# Antibody substitutions against a PqqD family chaperone

The starting design was an antibody Fv modelled across the strands and adjoining loops of a lasso peptide biosynthesis PqqD family chaperone. All structures and binding outcomes here came from computer prediction, not measurement.

Target sequence: MLKPSPHVVLTKSQDAAVLLDKRSGSYYRLNPLAVAVYEGLAAGTSQEAVVEELQARFPDARERIEGDVARLIASLRSARLLADA

Starting design: VH: EVQLQESGPSLVKPSQTLSLTCSVTGDDISLLLWSWIRKFPGNKLEYMGYIDPEGDTYYHPSLKSRISITRDTSKNQHYLQLSSVTTEDTATYYCANGSLEYWGEGTLVTVSA VL: DIVLTQSPATLSVTPGDSVSLSCRASQSIDDLFHWYQQKSHESPRLLIKYISESVSGIPSRFSGSGSGTDFTLSINSVETEDFGMYFCQQRDDSPVTFGGGTKLEIK

This is the structural model for those sequences.
Amino acid sequence: MLKPSPHVVLTKSQDAAVLLDKRSGSYYRLNPLAVAVYEGLAAGTSQEAVVEELQARFPDARERIEGDVARLIASLRSARLLADA
Amino acid sequence: EVQLQESGPSLVKPSQTLSLTCSVTGDDISLLLWSWIRKFPGNKLEYMGYIDPEGDTYYHPSLKSRISITRDTSKNQHYLQLSSVTTEDTATYYCANGSLEYWGEGTLVTVSA
Amino acid sequence: DIVLTQSPATLSVTPGDSVSLSCRASQSIDDLFHWYQQKSHESPRLLIKYISESVSGIPSRFSGSGSGTDFTLSINSVETEDFGMYFCQQRDDSPVTFGGGTKLEIK
């Protein structure tokens, strides 16, 4: 199970969304799909379940979604914004 | 790329308030943390504090009674005020982002009668 | 406060030498530990993040290691551009603190 690192917040403005760790100062800019993935993980949804939900909601992108989610998660872990529960 | 630049007076008299501006380009200050650091003569660095996306602040405990960090998101600027300065506040003042990866050029402030 | 003690205070070397700079913490640090370089008349520059992770644009001759209370910055084959001050920094516990610095100078 993946969860946000302690002190991580999602910050939004008119044209942007950012994950920010207020303790470390680390951050990562999110597109709208990435926001949906992050919010699912933060609510306790597994990576597999998030992928399945997105595949159902966006059938035209079904083949890409698993890879895109895996790459996002790898980036967020590298930035210390996600960790194992 | 994020760029930061400090501005303000280089000479301040004891008991006055030191006021500095950090101008940021290349990022929206409303979404991130923004920091102030100072370097004393003798190469001692001190982290002074930050302002966060909600406008909430963290201050070094030794400075808490004298420091104020504020921002103006419409100008993409954040500010340092340090009140009741003494000669011991003579230092080079830097602004930086939250992760301390991007720093301004620094500005020397001398506190002298 | 976590006190970071850097040693030596000054290190005199010839270009081409390999060196290690020490930073010791007064209490255990997890991974919010970073190294900075500051040359004369410049701002601090991030060299190594999270103890040992590389930073874009930093020469590969710089590396970091350590854990707990003992941390090392290594410079393999020092170049003339490397002379200056080196600071360790921790953010694992508030307040954020820096070491007193090591001056790397030409012998």
């Amino acid at each position: 199970m993946l969860k946000p690192s302690p002190h991580v917040v999602l910050t939004k403005s008119q044209d942007a969304a950012v994950l920010l760790d207020k303790r470390s100062g680390s951050y990562y800019r999110l597109n709208p799909l990435a926001v949906a993935v992050y919010e699912g993980l933060a609510a306790g949804t597994s990576q597999e379940a998030v992928v399945e939900e997105l595949q159902a909601r966006f059938p035209d992108a079904r083949e890409r979604i698993e890879g895109d989610v895996a790459r996002l998660i790898a980036s967020l872990r590298s930035a210390r914004l996600l960790a194992d529960a | 790329e994020v760029q930061l630049q400090e501005s303000g007076p280089s000479l301040v008299k004891p008991s006055q308030t030191l006021s500095l501006t950090c101008s940021v380009t290349g990022d929206d200050i409303s979404l991130l943390l923004w920091s102030w650091i100072r370097k004393f003569p003798g190469n001692k660095l001190e982290y002074m504090g930050y302002i966060d996306p909600e406008g909430d602040t963290y201050y070094h405990p030794s400075l808490k009674s004298r420091i104020s960090i504020t921002r103006d998101t419409s100008k993409n600027q954040h500010y340092l005020q340090l009140s009741s300065v003494t000669t011991e506040d003579t230092a080079t003042y830097y602004c930086a982002n939250g992760s301390l990866e991007y720093w301004g050029e620094g500005t020397l402030v001398t506190v002298s009668a | 406060d976590i006190v970071l003690t850097q040693s030596p205070a000054t290190l005199s070397v010839t270009p081409g030498d390999s060196v290690s700079l020490s930073c010791r913490a007064s209490q255990s640090i997890d991974d919010l530990f970073h190294w900075y370089q500051q040359k004369s008349h410049e701002s601090p520059r991030l060299l190594i993040k999270y103890i040992s992770e590389s930073v874009s644009g930093i020469p590969s001759r710089f590396s970091g290691s350590g854990s707990g209370t003992d941390f090392t910055l290594s410079i393999n084959s020092v170049e003339t551009e490397d002379f200056g001050m080196y600071f360790c920094q921790q953010r694992d516990d508030s307040p954020v603190t820096f070491g007193g610095g090591t001056k790397l100078e030409i012998k």

Numbering is sequential along each chain. H: marks the heavy chain and L: the light chain, while unprefixed residues belong to the target.

H:L31, H:L32, H:L33 and H:P53 lay against a strand surface that included T11, V18, L20 and Y27. Acidic side chains met the surrounding positive charges: H:D27 paired with R29, H:D52 and H:E54 with K22, L:D92 with R23, and L:D31 and L:E53 with R80. Each variant was built on the current lead, initially this design, and compared with it.

## 1. H:S99T and L:E53D

H:S99T with L:E53D left predicted binding essentially unchanged. In CDR-H3, threonine added S26 to the G25 contact that serine had made. In CDR-L2, the shorter aspartate still reached R80, so both conservative substitutions preserved their roles. Neither was kept.

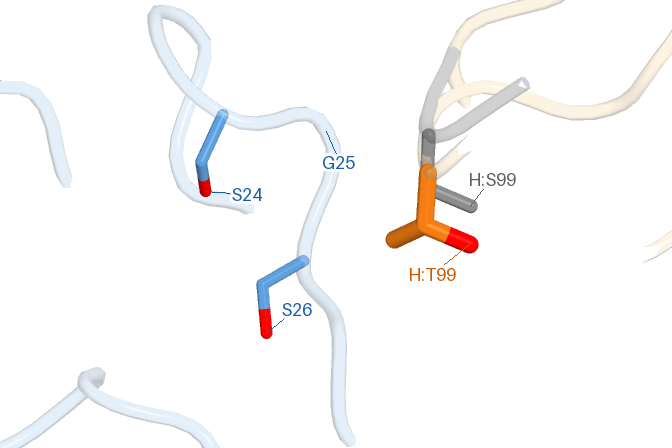
H:S99T near S24, G25 and S26, with the old side chain gray, the new one orange and target residues blue. The close-ups each come from a single predicted structure, whose polar contacts are dashed; the description keeps to bonds found in a majority of the models.

## 2. H:L32Y and L:Y50F

Combining H:L32Y and L:Y50F was predicted to strengthen binding. The CDR-H1 leucine had touched only Y27, whereas tyrosine also covered V18 and hydrogen-bonded to R29. L:F50 rested against R80 as its predecessor had. Fuller coverage of the strand surface was the likelier explanation, though the substitutions were not separated. This variant became the current lead.

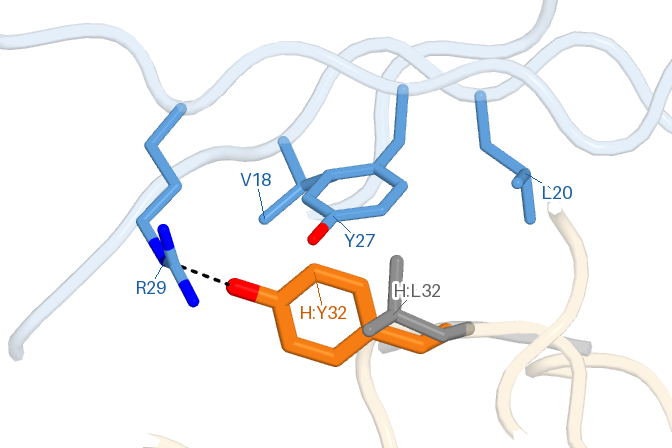
H:L32Y beside V18, L20, Y27 and R29.

## 3. H:Y32G, L:F50Y and L:D92Y

The predicted effect of H:Y32G, L:F50Y and L:D92Y was negative. Glycine gave up the ring's contacts with V18 and R29 and only grazed Y27, while L:Y92 lost the aspartate's salt bridge and backbone hydrogen bond to R23. L:Y50 gained hydrogen bonds to S26 and the A79 backbone, apparently too little to compensate. The lead stood.

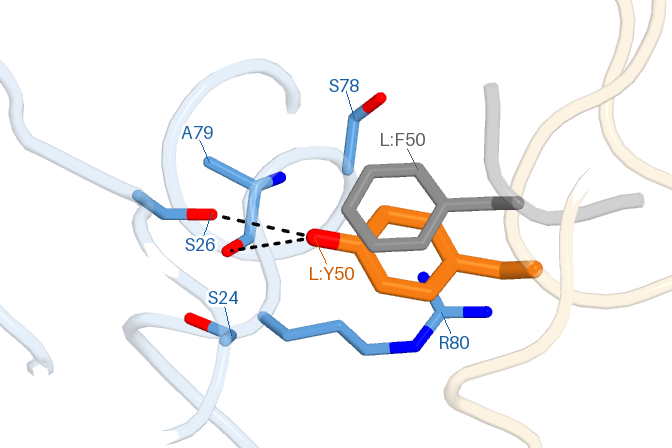
L:F50Y among S26, S78, A79 and R80.

## 4. L:R91D and L:S94R

L:R91D and L:S94R, both in CDR-L3, produced no clear predicted gain or loss. L:R91 had hydrogen-bonded to the R23 and S24 backbone, but the aspartate merely brushed S24. L:R94 reached R23 where serine had made no steady contact, at the price of bringing like charges together. Gains and losses may have cancelled, and the pair was set aside.

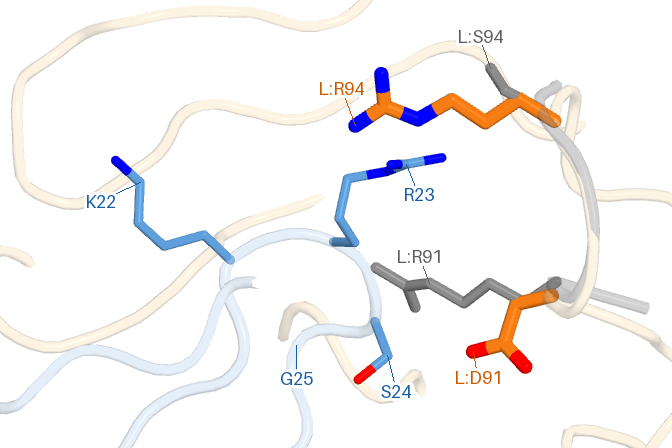
L:R91D and L:S94R along K22, R23, S24 and G25.

## 5. H:L31S, L:R91L and L:D92N

H:L31S, L:R91L and L:D92N were predicted to destabilize the complex greatly. The antibody took a different pose, with both altered light-chain residues against Y27 instead of the loop around R23. H:S31 lost the leucine's packing on T11, K12, S13 and V18. Removing contacts on both chains at once probably left too little to hold the original orientation.

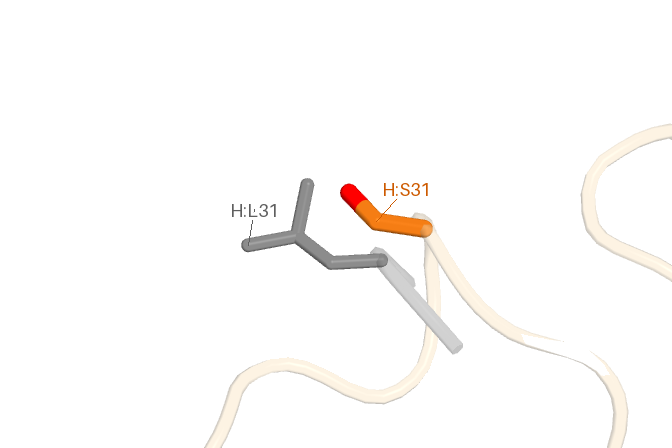
H:L31S with the old binder laid onto the new pose, where no target residue is close enough to be drawn.

## 6. L:I29L and L:F50Y

With L:I29L and L:F50Y, the score was about level with the current lead. Neither side chain at L:29, in CDR-L1, made steady target contact, and either ring at L:50 lay against R80. The hydroxyl seemed to matter little here, and the lead was unchanged.

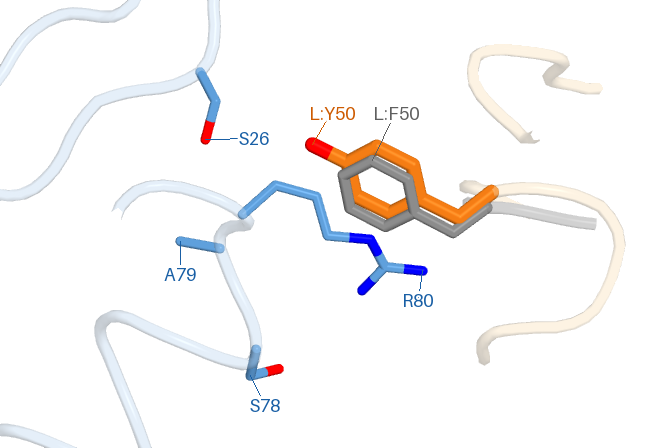
L:F50Y near S26, S78, A79 and R80.

## 7. L:F50Y, L:R91D and L:D93Y

Together, L:F50Y, L:R91D and L:D93Y gave a predicted gain. Unlike in variant 4, L:D91 formed a salt bridge and a backbone hydrogen bond with R23, replacing the arginine's bonds to the loop backbone. L:Y50 stayed on R80, and L:Y93 only skimmed R23, which the aspartate had not steadily touched.

Charge complementarity at R23 was a plausible cause, but variant 4 suggested that it depended on the neighboring residues. All three substitutions were carried forward.

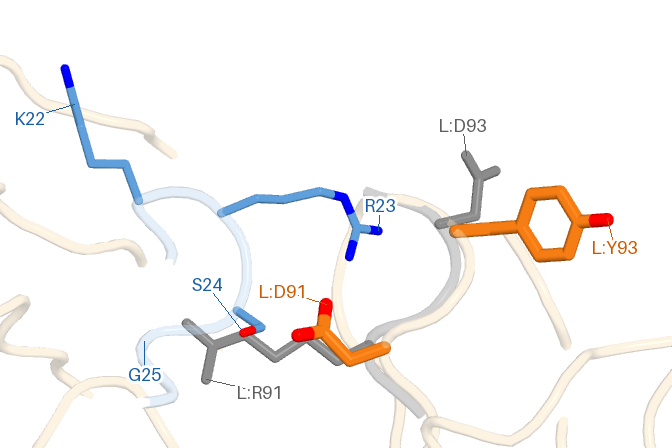
L:R91D and L:D93Y beside K22, R23, S24 and G25.

## 8. H:Y32F and L:S94R

The variant carrying H:Y32F and L:S94R was superior by the score. Phenylalanine kept the packing on V18 and Y27 without the hydrogen bond to R29, suggesting that the ring was the useful part. L:R94 lay along R23 and hydrogen-bonded to its backbone, where serine had hardly reached. The nearby L:D91 and L:D92 may have softened the repulsion between the arginines. This became the current lead, even though H:D52 lost its salt bridge to K22.

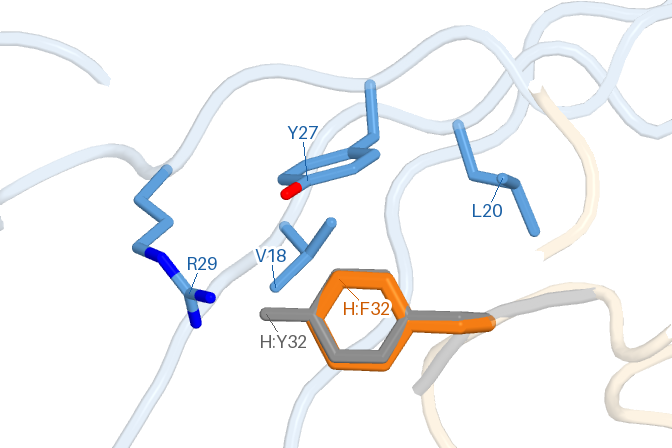
H:Y32F against V18, L20, Y27 and R29.

## 9. H:F32Y, H:P53R and L:Y50F

A large predicted loss followed H:F32Y, H:P53R and L:Y50F. H:Y32 regained its bond to R29, and L:F50 lost a hydrogen bond to the A79 backbone, but both residues had appeared in an earlier lead. Suspicion therefore fell on CDR-H2, where a long, charged arginine replaced the compact proline on T11 and L20. It hydrogen-bonded to T11 and reached V9, while H:L31 lost contact with K12, S13 and its hydrogen-bond partner on T11.

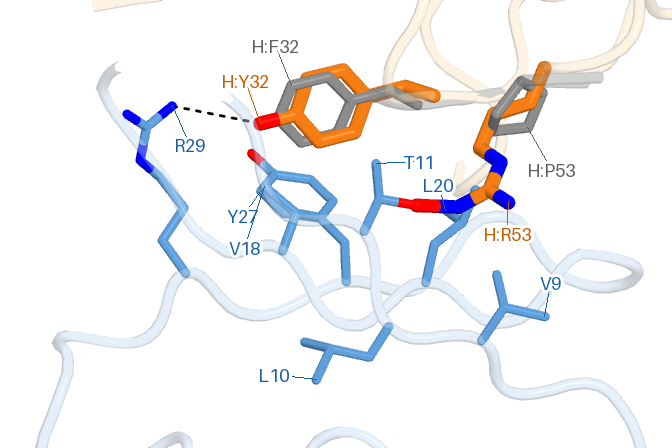
H:F32Y and H:P53R near V9, T11, V18, L20, Y27 and R29.

## 10. H:E54F, H:G98D and L:D91Q

H:E54F, H:G98D and L:D91Q were predicted to weaken binding sharply. H:F54 traded the K22 salt bridge for packing on V9, and L:Q91 traded the R23 salt bridge for hydrogen bonds to the loop backbone. In CDR-H3, H:D98 put a charge against hydrophobic L20, where glycine had left room. Any of these could have contributed, and a restored bridge from H:D52 to K22 did not rescue the variant.

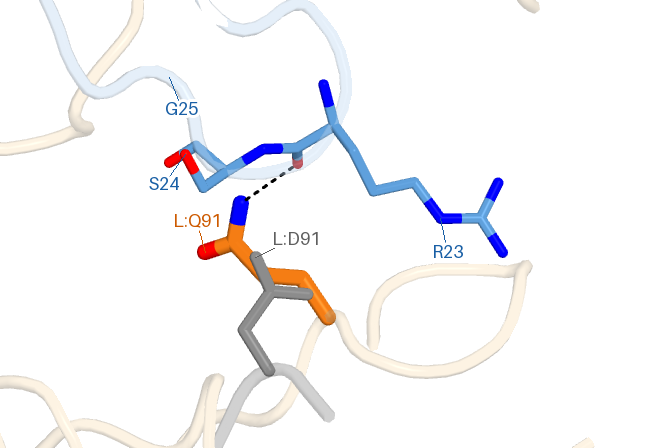
L:D91Q next to R23, S24 and G25.

## 11. H:L31G, H:Y102S and L:R94Y

H:L31G, H:Y102S and L:R94Y made a variant that was far inferior by the score. The model could not place it reliably, so the new contacts were unknown. In the lead, H:L31 had covered T11 through S13 and V18, L:R94 had engaged R23, and H:Y102 had only grazed Y27. Losing the leucine side chain was a reasonable suspect, though unproven.

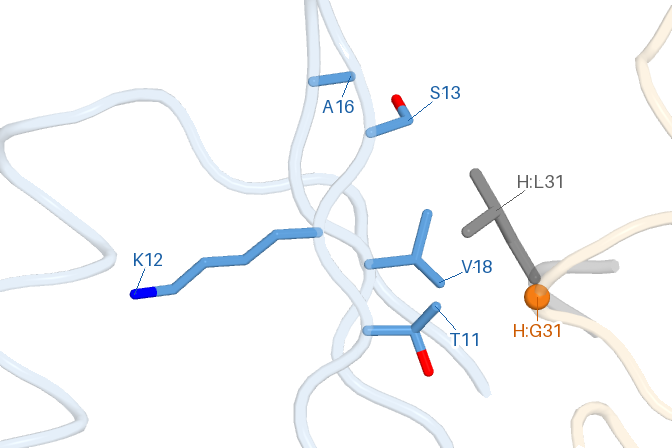
H:L31G with T11, K12, S13, A16 and V18.

## 12. L:L32F and L:Y50H

Introducing L:L32F and L:Y50H had a negative predicted effect. The CDR-L1 leucine had lightly touched R23, but phenylalanine settled on R80. Histidine kept the R80 contact without tyrosine's bond to the A79 backbone. L:D91 and L:D92 also lost their bonds to R23, suggesting that changes around one target arginine had disturbed the hold on the other.

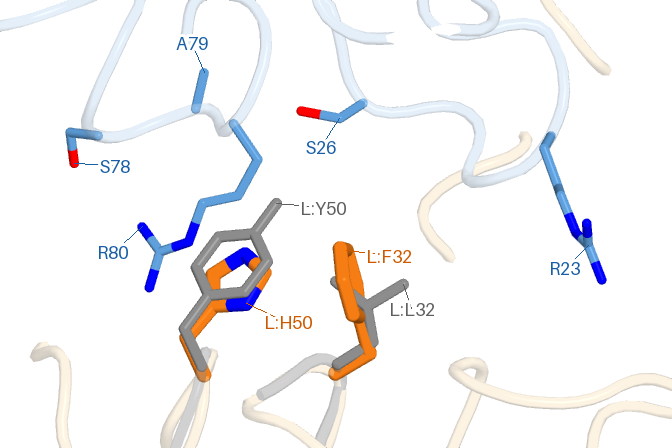
L:Y50H and L:L32F near R23, S26, A79 and R80.

## 13. H:E54Q and L:R94Q

H:E54Q plus L:R94Q was predicted to destabilize the complex. H:Q54 reduced the K22 salt bridge to a neutral hydrogen bond. L:Q94 still lay against R23 but no longer bonded to its backbone, and H:L33 lost contact with L20. Relieving the repulsion between arginines apparently did not repay these losses.

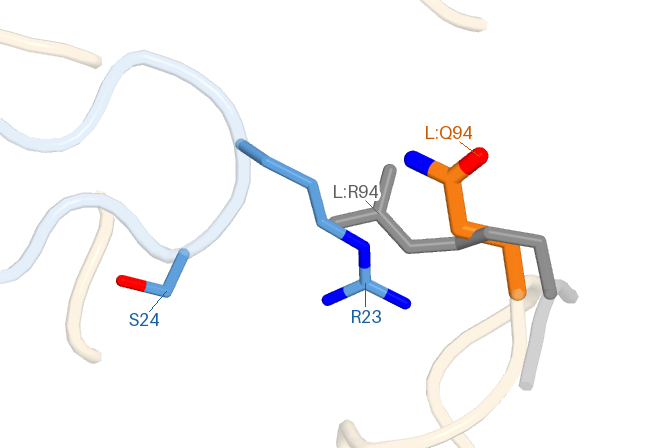
L:R94Q beside R23 and S24.

## 14. H:L31V, H:P53F and H:S99G

For H:L31V, H:P53F and H:S99G, the predicted loss was severe. No trustworthy pose emerged, so contacts could not explain it. H:L31 and H:P53 had both rested on T11, whereas H:S99 had only skirted S24 through Y27. Shortening the leucine while enlarging the proline may have spoiled their shared fit.

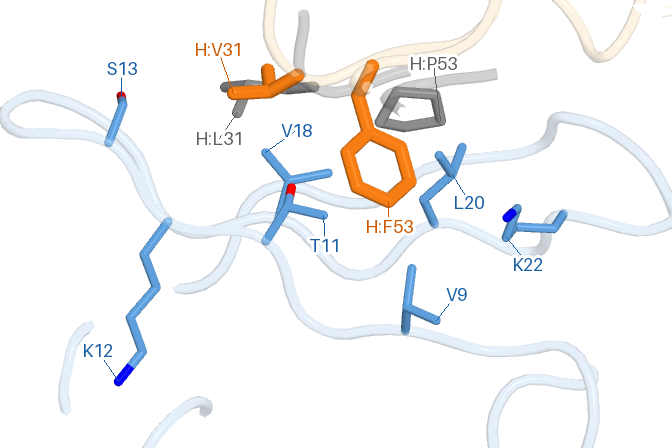
H:L31V and H:P53F around T11, K12, S13, V18 and L20.

## 15. H:L31F and L:D91R

Pairing H:L31F with L:D91R was predicted to weaken binding. Phenylalanine covered the leucine's patch and reached A16 too, but the backbone hydrogen bond to T11 disappeared. L:R91 returned to bonding the R23 and S24 backbone, giving up the salt bridge. Broader hydrophobic contact did not offset the losses, although the ring itself could not be singled out for blame.

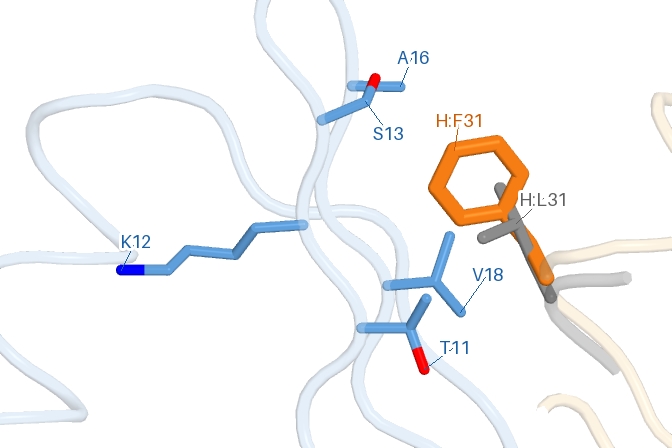
H:L31F over T11, K12, S13, A16 and V18.

## 16. H:D28Y, L:D31N and L:D91S

The predicted effect of H:D28Y, L:D31N and L:D91S was strongly negative. In CDR-H1, H:Y28 hydrogen-bonded to Q14 and touched A16, where aspartate had only brushed S13. However, L:N31 lost the salt bridge to R80, and L:S91 lost steady target contact altogether. Neutralizing partners of both arginines probably outweighed the added contacts.

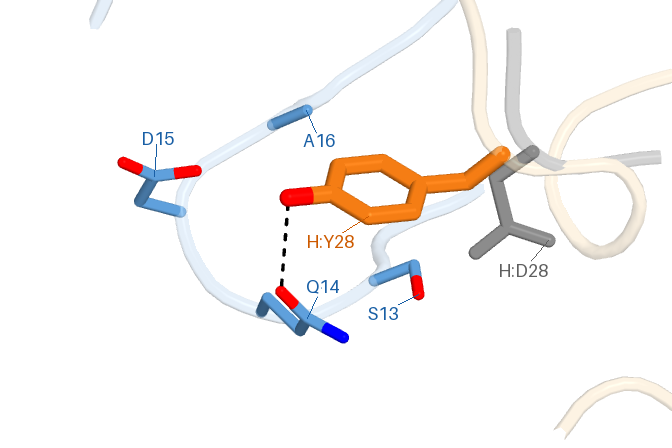
H:D28Y near S13, Q14, D15 and A16.

## 17. H:Y50T, H:D52T and L:Y93E

H:Y50T, H:D52T and L:Y93E came out inferior by the score. In CDR-H2, H:Y50 had hydrogen-bonded to the K22 backbone and H:D52 had lightly touched that residue, but neither threonine made steady contact. L:E93 stayed at the fringe of R23 without forming a salt bridge. A looser hold on this loop was a possible cause, since L:R94 also lost its bond there.

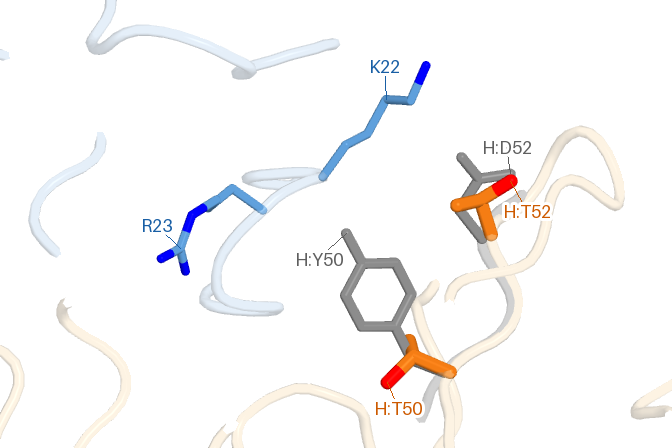
H:Y50T and H:D52T beside K22 and R23.

## 18. H:Y50S and H:S99A

H:Y50S and H:S99A made little difference to predicted binding. H:S50 lost the bond to the K22 backbone, while H:A99 sat against G25, which serine had only grazed. H:D52 and H:P53 gained packing on K22, perhaps compensating. The H:Y50 bond thus looked dispensable and unlikely to explain variant 17 alone. The lead was retained.

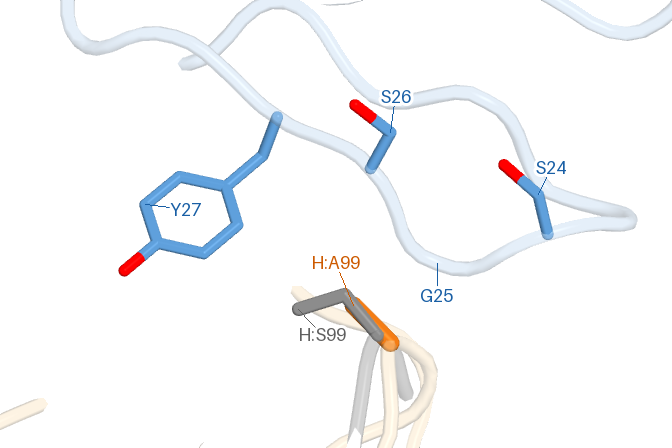
H:S99A along S24, G25, S26 and Y27.

## The best design and what the target wants

Variant 8 was the best overall, far superior to the start by the score and with a confidently predicted interface. Its net substitutions were H:L32F, L:R91D, L:D93Y and L:S94R, with L:Y50 back to its original identity.

Final design: VH: EVQLQESGPSLVKPSQTLSLTCSVTGDDISLFLWSWIRKFPGNKLEYMGYIDPEGDTYYHPSLKSRISITRDTSKNQHYLQLSSVTTEDTATYYCANGSLEYWGEGTLVTVSA VL: DIVLTQSPATLSVTPGDSVSLSCRASQSIDDLFHWYQQKSHESPRLLIKYISESVSGIPSRFSGSGSGTDFTLSINSVETEDFGMYFCQQDDYRPVTFGGGTKLEIK

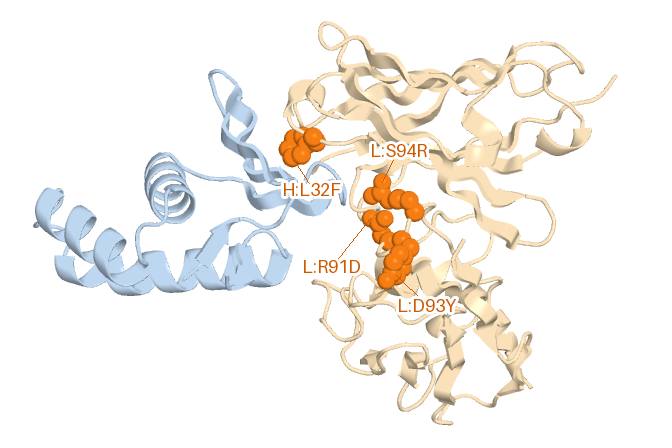
The whole final complex, with the target pale blue, the binder pale orange and side chains that differ from the start as orange spheres.

On the strands, the predictions favored closely fitting hydrophobic side chains: leucine at H:31 over T11 through S13 and V18, an aromatic ring at H:32 over V18 and Y27, and compact proline at H:53 against T11 and L20. H:L33, never varied, also covered L20.

Around that patch, they favored acids placed to reach the target's basic residues: H:E54 for K22, L:D91 for R23, and L:D31 and L:E53 for R80, with the untested H:D27 facing R29. Tyrosine or phenylalanine at L:50 suited R80. Arginine at L:94 fitted beside R23 despite its charge, in the company of L:D91 and L:D92.

Because substitutions always came in groups, these preferences remain inferences. The predictions argued against shrinking H:L31, stripping the ring from H:32, putting bulk at H:53, or removing the acids that paired with K22, R23 and R80, even in exchange for extra contacts at the edge of the site.